# Reading a nanobody interface, mutation by mutation

The surface this nanobody covers is a helix and the strands and loops beside it, where hydrophobic side chains mingle with aspartates and arginines. It belongs to a DUF6894 domain-containing protein from Lichenibacterium.

Target sequence: MPRYYFDIYDNENLFQDDYGIELESLYAARDQAIALLPDVARDVLPDGDHHTFKAVVKCRERRVRYVVSLTLDGAWVEPPTYAEGEPAPP

Starting nanobody: EVQLQASGGGFVQPGGSLRLSCAASGYTSSIFMIGWFRQAPGKEREFVSAISMLRSGRTYYADSVKGRFTISRDNSKNTVYLQMNSLRAEDTATYYCAPGLPVLLDLYAKSIDYWGQGTQVTVSS

A model of the two together, with the target as the first chain:
């Protein structure tokens, strides 16, 4: 079976996959990369209002075959007040 | 390069407890999670438990060990622990630790070719 490698980016932080996994096809590797990102986000978040997670699928020759990203963009509609639990201002 | 060293195995009676350690050294900032895997003689290697090395510290368990095993980590020592309680004869195996990714843990158990030295756990009367 073909072997695929799954590098993960937590924003700029790279977690390189040196082991790889044998999967039936590139389509199976794509599906695994897509499935991986919610679990990566679950392990990292919450961490601010903006965050991008990326999975990069490489083949045995280490060429990139597929890239998928999951992006969090949050915003306050109105900033919280001190009475709503905001820490004291500096 | 990252090196993971498993230790803490031993001989114990059914119902007993053991605590395994996985010490990480080298370039440890590249590790997403550390997993425990085991292989009994004549059987395929299987996933046991894993813990994220990231902020959440989220834990994962195979169904066969839920409620009996507890995984934890000590960030100051780059060490992961597996507390094994209520041990059964079926838990007898060589235990290994290795890097992993969530969702892929069962696949890593089958795919990784080199695991380093394991630690033997024997549960017998």
């Amino acid at each position: 079976m073909p072997r695929y490698y799954f590098d993960i980016y937590d924003n700029e932080n790279l977690f390189q996959d040196d082991y790889g996994i044998e999967l039936e096809s590139l389509y199976a590797a794509r599906d695994q990369a897509i499935a991986l990102l919610p679990d990566v986000a679950r392990d990292v978040l919450p961490d601010g209002d903006h965050h991008t997670f990326k999975a990069v699928v490489k083949c045995r020759e280490r060429r990139v075959r597929y890239v998928v990203s999951l992006t969090l963009d949050g915003a306050w509609v109105e900033p919280p007040t001190y009475a709503e639990g905001e820490p004291a201002p500096p | 390069e990252v090196q993971l060293q498993a230790s803490g195995g031993g001989f114990v009676q059914p119902g007993g407890s053991l605590r395994l350690s996985c010490a990480a050294s080298g370039y440890t900032s590249s590790i997403f999670m550390i997993g425990w895997f085991r292989q009994a003689p004549g059987k395929e290697r299987e996933f046991v438990s894993a813990i994220s090395m990231l902020r959440s510290g989220r834990t994962y368990y195979a169904d066969s060990v839920k409620g009996r095993f507890t995984i934890s980590r000590d960030n100051s020592k780059n060490t992961v622990y597996l507390q094994m309680n209520s041990l059964r004869a079926e838990d007898t195996a060589t235990y290994y630790c290795a890097p992993g990714l969530p969702v892929l843990l069962d696949l890593y158990a089958k795919s990784i070719d080199y695991w380093g030295q394991g630690t033997q756990v024997t549960v017998s009367s």

Every structure and outcome here comes from prediction, with no assay behind it. Numbering is sequential along each chain, rather than by an antibody scheme. All mutations are in the binder, and each candidate is built on the running best, initially the starting nanobody.

## R58K and L107V

Problem: What follows from R58K in CDR2 and L107V in CDR3?

Solution: The candidate comes out behind in the prediction. Binder R58 normally forms a salt bridge with target D43 and hydrogen-bonds to the target's R42 backbone, while binder L107 rests on target I21. Shorter side chains may not reach, but the new complex is too uncertain to tell.

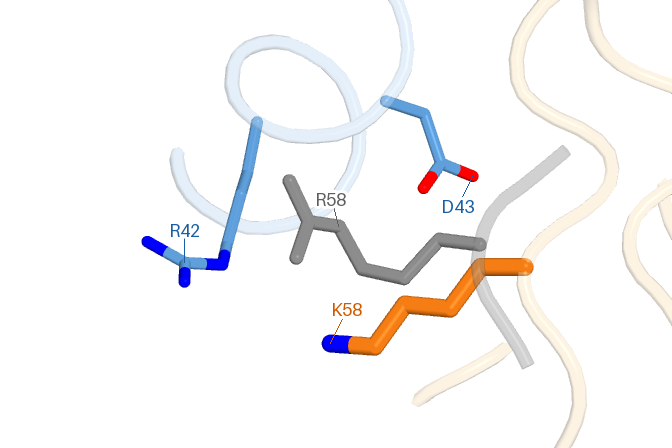
R58K near target R42 and D43, with the old side chain gray, the new one orange and target residues blue. The close-ups each come from a single predicted structure, whose polar contacts are dashed; the description keeps to bonds found in a majority of the models.

## R58D and L104W

Problem: How do R58D in CDR2 and L104W in CDR3 fare?

Solution: Predicted affinity is lower, and no reliable placement emerges. Aspartate could repel target D43, and tryptophan could crowd the spot that leucine fills among target F6, I21 and Q32.

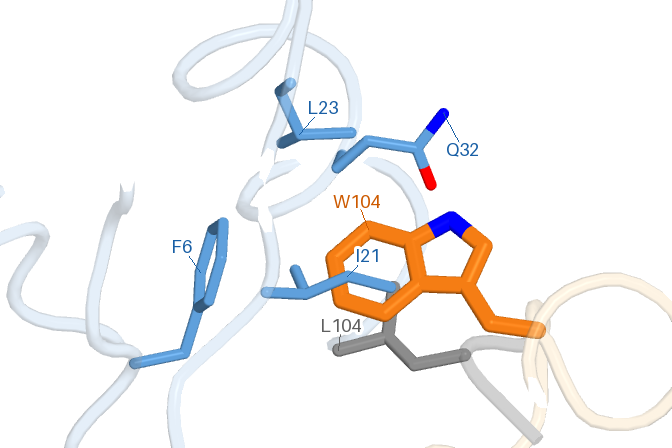
L104W with target F6, I21, L23 and Q32.

## F32Y and M33Y

Problem: What happens with F32Y and M33Y in CDR1?

Solution: The prediction puts this candidate behind, its binding mode unresolved. Binder F32 lies against target F15, V40 and D43, whereas binder M33 only grazes D43. An added hydroxyl or extra bulk might fit poorly here.

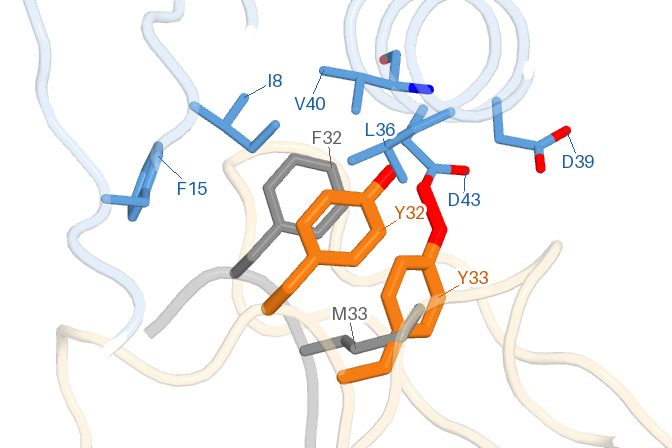
F32Y and M33Y with target F15, V40 and D43.

## P99L and Y114H

Problem: Where do P99L and Y114H, both in CDR3, leave the design?

Solution: It falls behind in the prediction. Binder P99 leans on target Y19, which binder Y114 just brushes. Removing proline may loosen the loop, though there is no trustworthy structure to check.

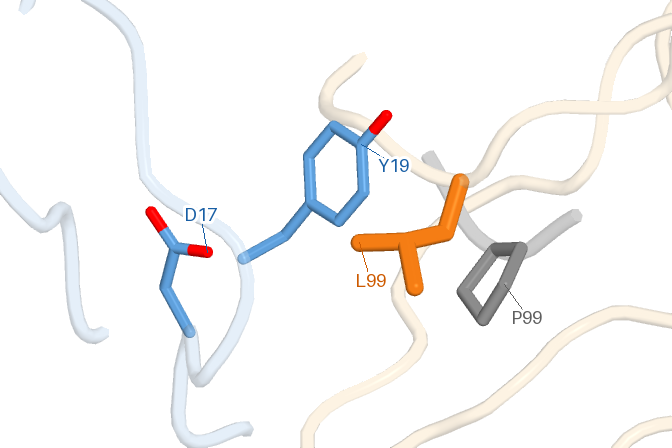
P99L with target D17 and Y19.

## Y108N and S111H

Problem: What do Y108N and S111H do in CDR3?

Solution: They lower predicted affinity and leave the docking uncertain. Both original residues touch target I21; the tyrosine also hydrogen-bonds to target D17, and the serine's backbone to target R3. Asparagine plausibly cannot span what the tyrosine does.

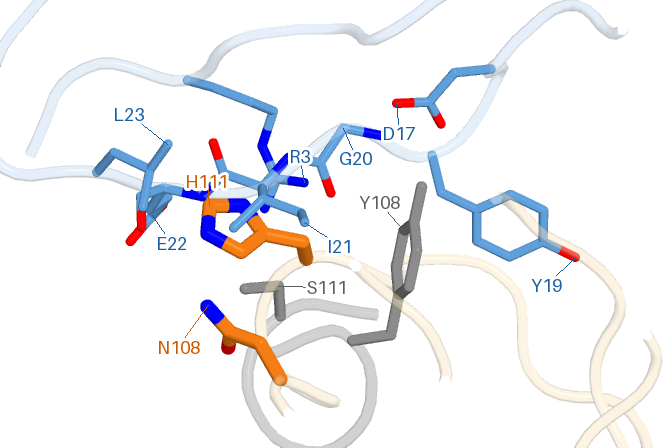
S111H and Y108N, overlaid on the earlier pose, with target R3, D17 and I21.

## L54D and Y114N

Problem: How does L54D in CDR2 work with Y114N in CDR3?

Solution: The pair comes out behind, with no dependable predicted arrangement. Binder L54 covers target F15 and V44, so aspartate would bring negative charge to a greasy patch beside target D43. Losing the tyrosine's light touch on target Y19 may also matter.

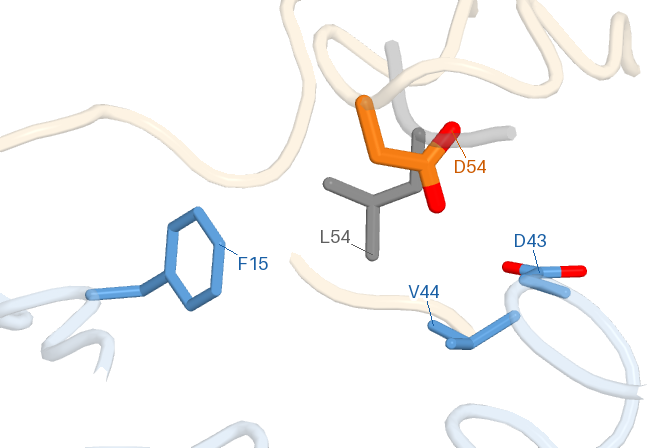
L54D with target F15, D43 and V44.

## R55S and S56R

Problem: What if R55S and S56R move an arginine along CDR2?

Solution: Predicted affinity is about unchanged, and the running best stays. Position 55 gives up its salt bridge to target D47. The new R56 keeps a backbone hydrogen bond with target D43, adds one to the target's L45 backbone and meets target P46, perhaps compensating.

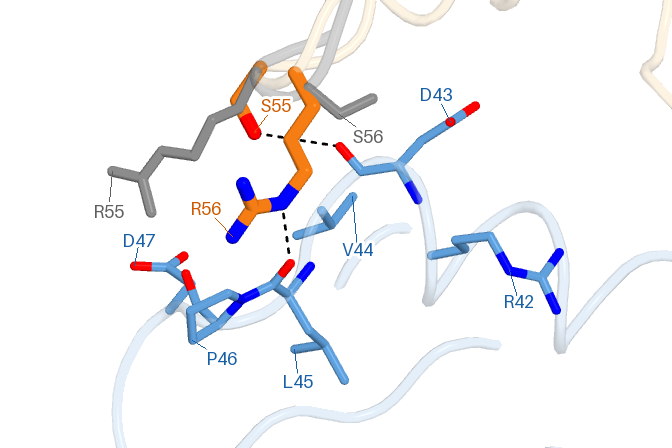
S56R and R55S with target D43, L45, P46 and D47.

## S56D and L107I

Problem: What comes of S56D in CDR2 and L107I in CDR3?

Solution: The candidate lands far behind in the prediction, with no credible placement. Binder S56 hydrogen-bonds to the backbone of target D43, where another carboxylate would probably be repelled. Isoleucine could also disturb the fit against target I21.

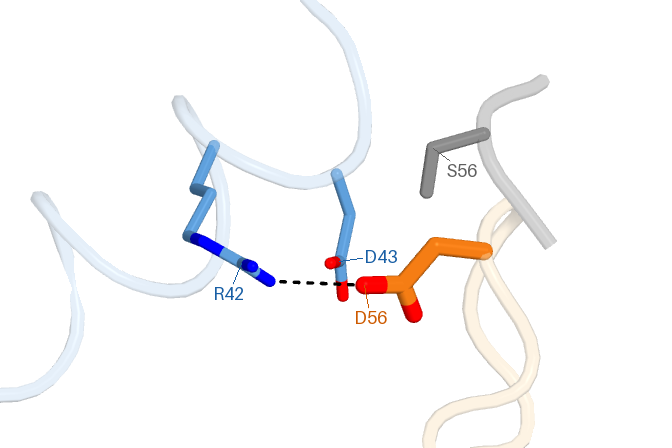
S56D with target R42 and D43.

## L54Q and D113L

Problem: How do L54Q in CDR2 and D113L in CDR3 compare?

Solution: Predicted affinity is higher, and this becomes the running best. Glutamine retains leucine's contact with target F15 and V44 and adds target D43; being polar but uncharged may suit that boundary. Binder L113 settles against target R3, which the aspartate hardly reached. The pair advances even though binder R58 loses its salt bridge.

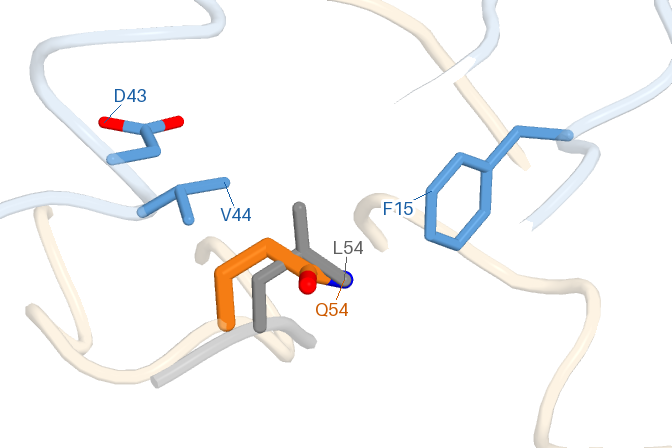
L54Q with target F15, D43 and V44.

## S56T and I112S

Problem: What is the effect of S56T in CDR2 and I112S in CDR3?

Solution: The prediction is roughly level, so neither is kept. Threonine still hydrogen-bonds to the target's D43 backbone. Position 112 trades contact with target Y19 for a hydrogen bond to target R3. Binder L113 takes over at Y19 while binder S111 loses hydrogen bonds, so the changes may cancel.

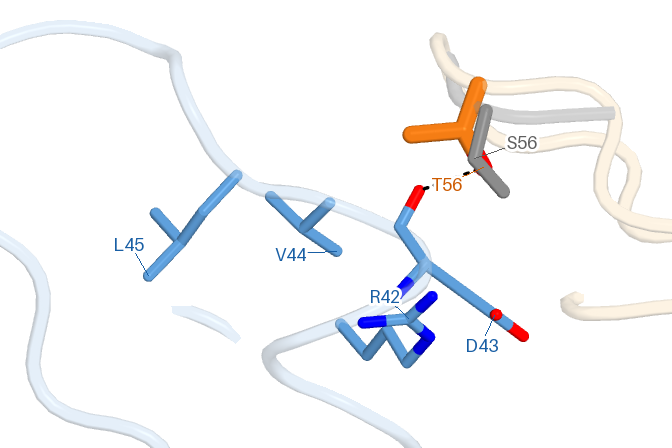
S56T with target R42, D43 and V44.

## L104I and S111N

Problem: How does CDR3 respond to L104I and S111N?

Solution: This candidate trails in the prediction. Isoleucine keeps target I21 and Q32 but misses target F6. Asparagine still touches I21, yet lacks serine's hydrogen bonds to target R3 and the target's E22 backbone. Either loss could be responsible.

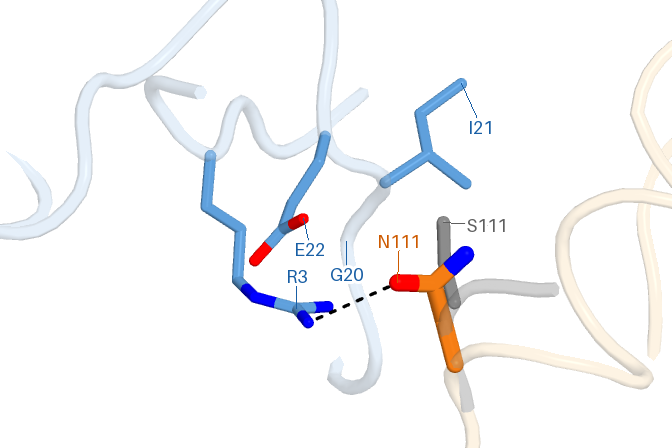
S111N with target R3, I21 and E22.

## F32P and I112S

Problem: What results from F32P in CDR1 and I112S in CDR3?

Solution: Predicted affinity holds about steady, and the running best stands. Proline keeps target F15 but gives up target V40, D43 and V44, and the serine leaves target Y19. Other binder residues may fill in: P99 and L101 reach F15, and W115 reaches Y19.

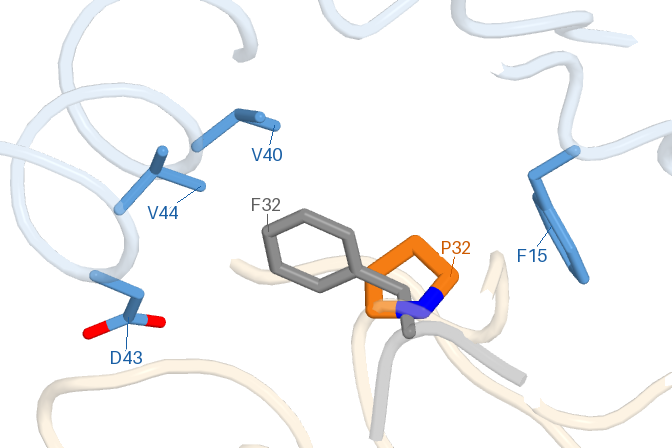
F32P with target F15, V40, D43 and V44.

## S56T and L104I

Problem: What about S56T in CDR2 together with L104I in CDR3?

Solution: The two designs are about even in the prediction, so nothing carries forward. Threonine preserves serine's bonds to target D43, and isoleucine again misses target F6. That loss seems tolerable, which suggests S111N was the costlier partner earlier.

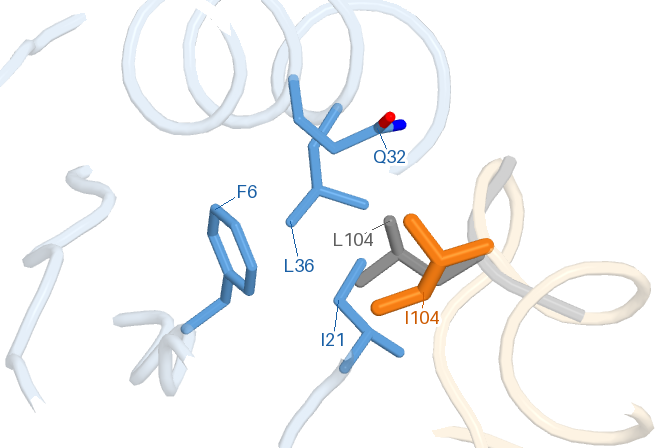
L104I with target F6, I21, Q32 and L36.

## S52T and V103D

Problem: How do S52T in CDR2 and V103D in CDR3 turn out?

Solution: They come out ahead in the prediction, giving a new running best. Threonine stays against target D43 without serine's hydrogen bond, and aspartate replaces valine beside the like-charged target D39. Binder R55 regains close contact with target D47, but CDR3 sheds contacts, and the gain has no clear explanation.

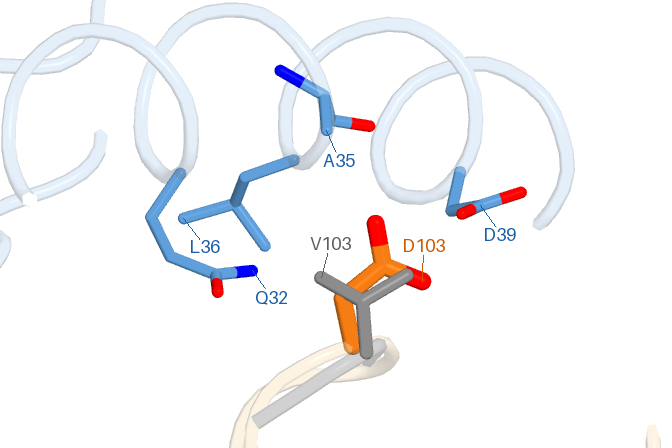
V103D with target Q32, A35, L36 and D39.

## R55T and S56G

Problem: What do R55T and S56G mean for CDR2?

Solution: Predicted affinity is much lower. The salt bridge to target D47 and the hydrogen bonds to target D43 vanish, and neither new residue holds a steady contact. Unlike with R55S and S56R, position 56 offers nothing in return, which likely explains the difference.

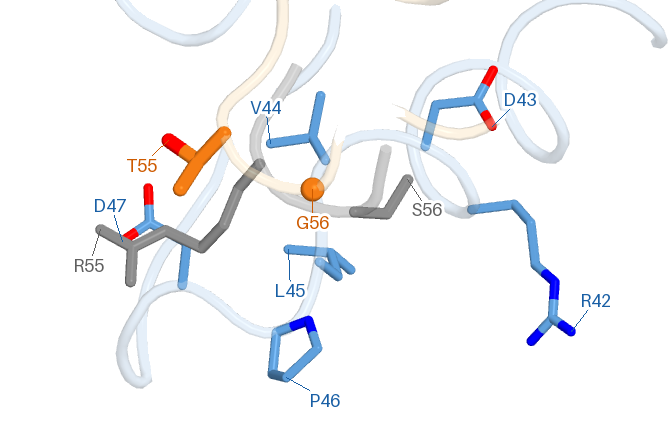
R55T and S56G with target D43, P46 and D47.

## R58Y and L113D

Problem: Where do R58Y in CDR2 and L113D in CDR3 land?

Solution: They land well behind in the prediction. Tyrosine removes a like-charge pairing with target R42 and touches target D43, but binder F32 and Q54 lose target V44, and binder Y60 loses its hydrogen bond to D43. These losses may outweigh new contacts elsewhere. Neither residue at 113 steadily touches the target here, so that mutation's share is unclear.

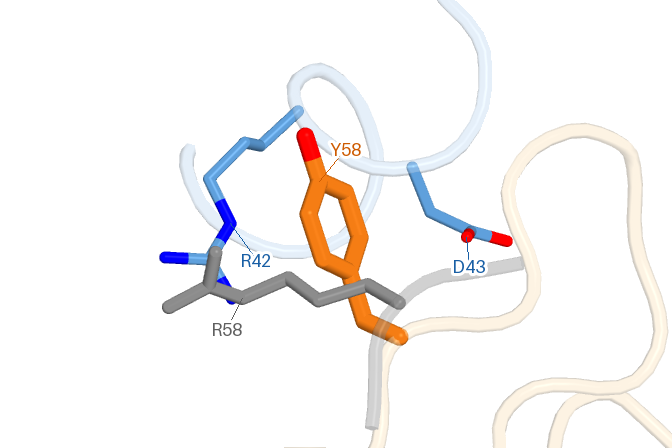
R58Y with target R42 and D43.

## S56T and D103Y

Problem: What follows from S56T in CDR2 and D103Y in CDR3?

Solution: Predicted affinity rises, and both join the running best. Tyrosine removes the like charge beside target D39 and stretches along the helix over target Q32, A35 and L36. Binder P102 regains target L36, and binder L104 regains target I21. Threonine keeps a hydrogen bond to the target's D43 backbone. Its earlier pairings were neutral, so tyrosine is the likelier cause, though untested alone.

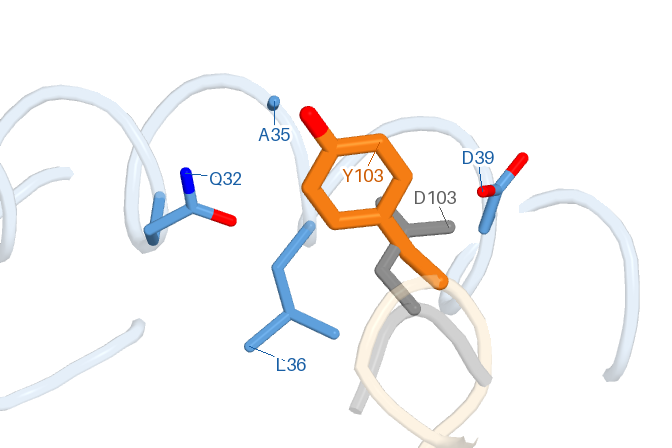
D103Y with target Q32, A35, L36 and D39.

## I31N and I112K

Problem: How do I31N in CDR1 and I112K in CDR3 perform?

Solution: The prediction puts them far behind and cannot place the binder reliably. Binder I31 only skims target F15, while binder I112 lies on target Y19. Serine at 112 was tolerated in other pairings, so lysine's charge near target R3 is a more plausible culprit than simply losing isoleucine. I31N may contribute too.

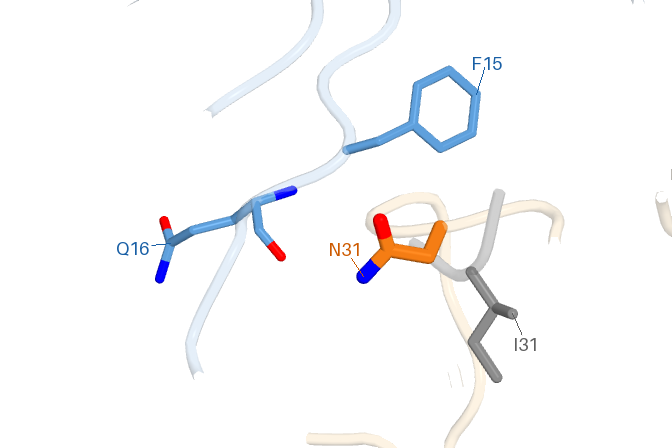
I31N, overlaid on the earlier pose, with target F15 and Q16.

## What this target wants

The best design carries S52T, L54Q, S56T, V103Y and D113L. It comes out far ahead of the start in the prediction, with moderate confidence in its interface.

Final nanobody: EVQLQASGGGFVQPGGSLRLSCAASGYTSSIFMIGWFRQAPGKEREFVSAITMQRTGRTYYADSVKGRFTISRDNSKNTVYLQMNSLRAEDTATYYCAPGLPYLLDLYAKSILYWGQGTQVTVSS

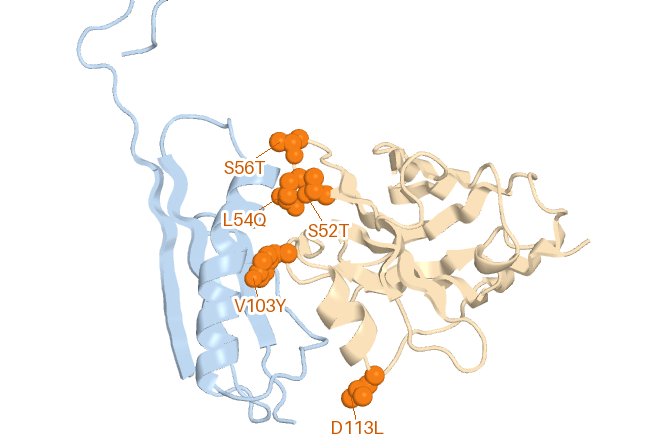
The final complex, target pale blue and binder pale orange, with side chains that differ from the start as orange spheres.

Because mutations came in pairs, single-position preferences are inferences. The predictions favor a CDR3 that covers the target's hydrophobic face: binder L101, P102 and L104 around target L36, an aromatic at 103 along the helix, and binder L107 and Y108 against target I21. They also favor proline at 99 beside target Y19, and serine at 111 and leucine at 113 near target R3.

Around target D43, they favor uncharged polar side chains at binder 52, 54 and 56, supported by binder Y60, with R55 reaching target D47 and R58 retained. Binder F32 covers target F15, although neighbors can apparently stand in.

The predictions argue against aspartate at binder 54, 56 or 58, stripping contacts from 55 and 56 together, tryptophan at 104, larger residues at 111 and lysine at 112.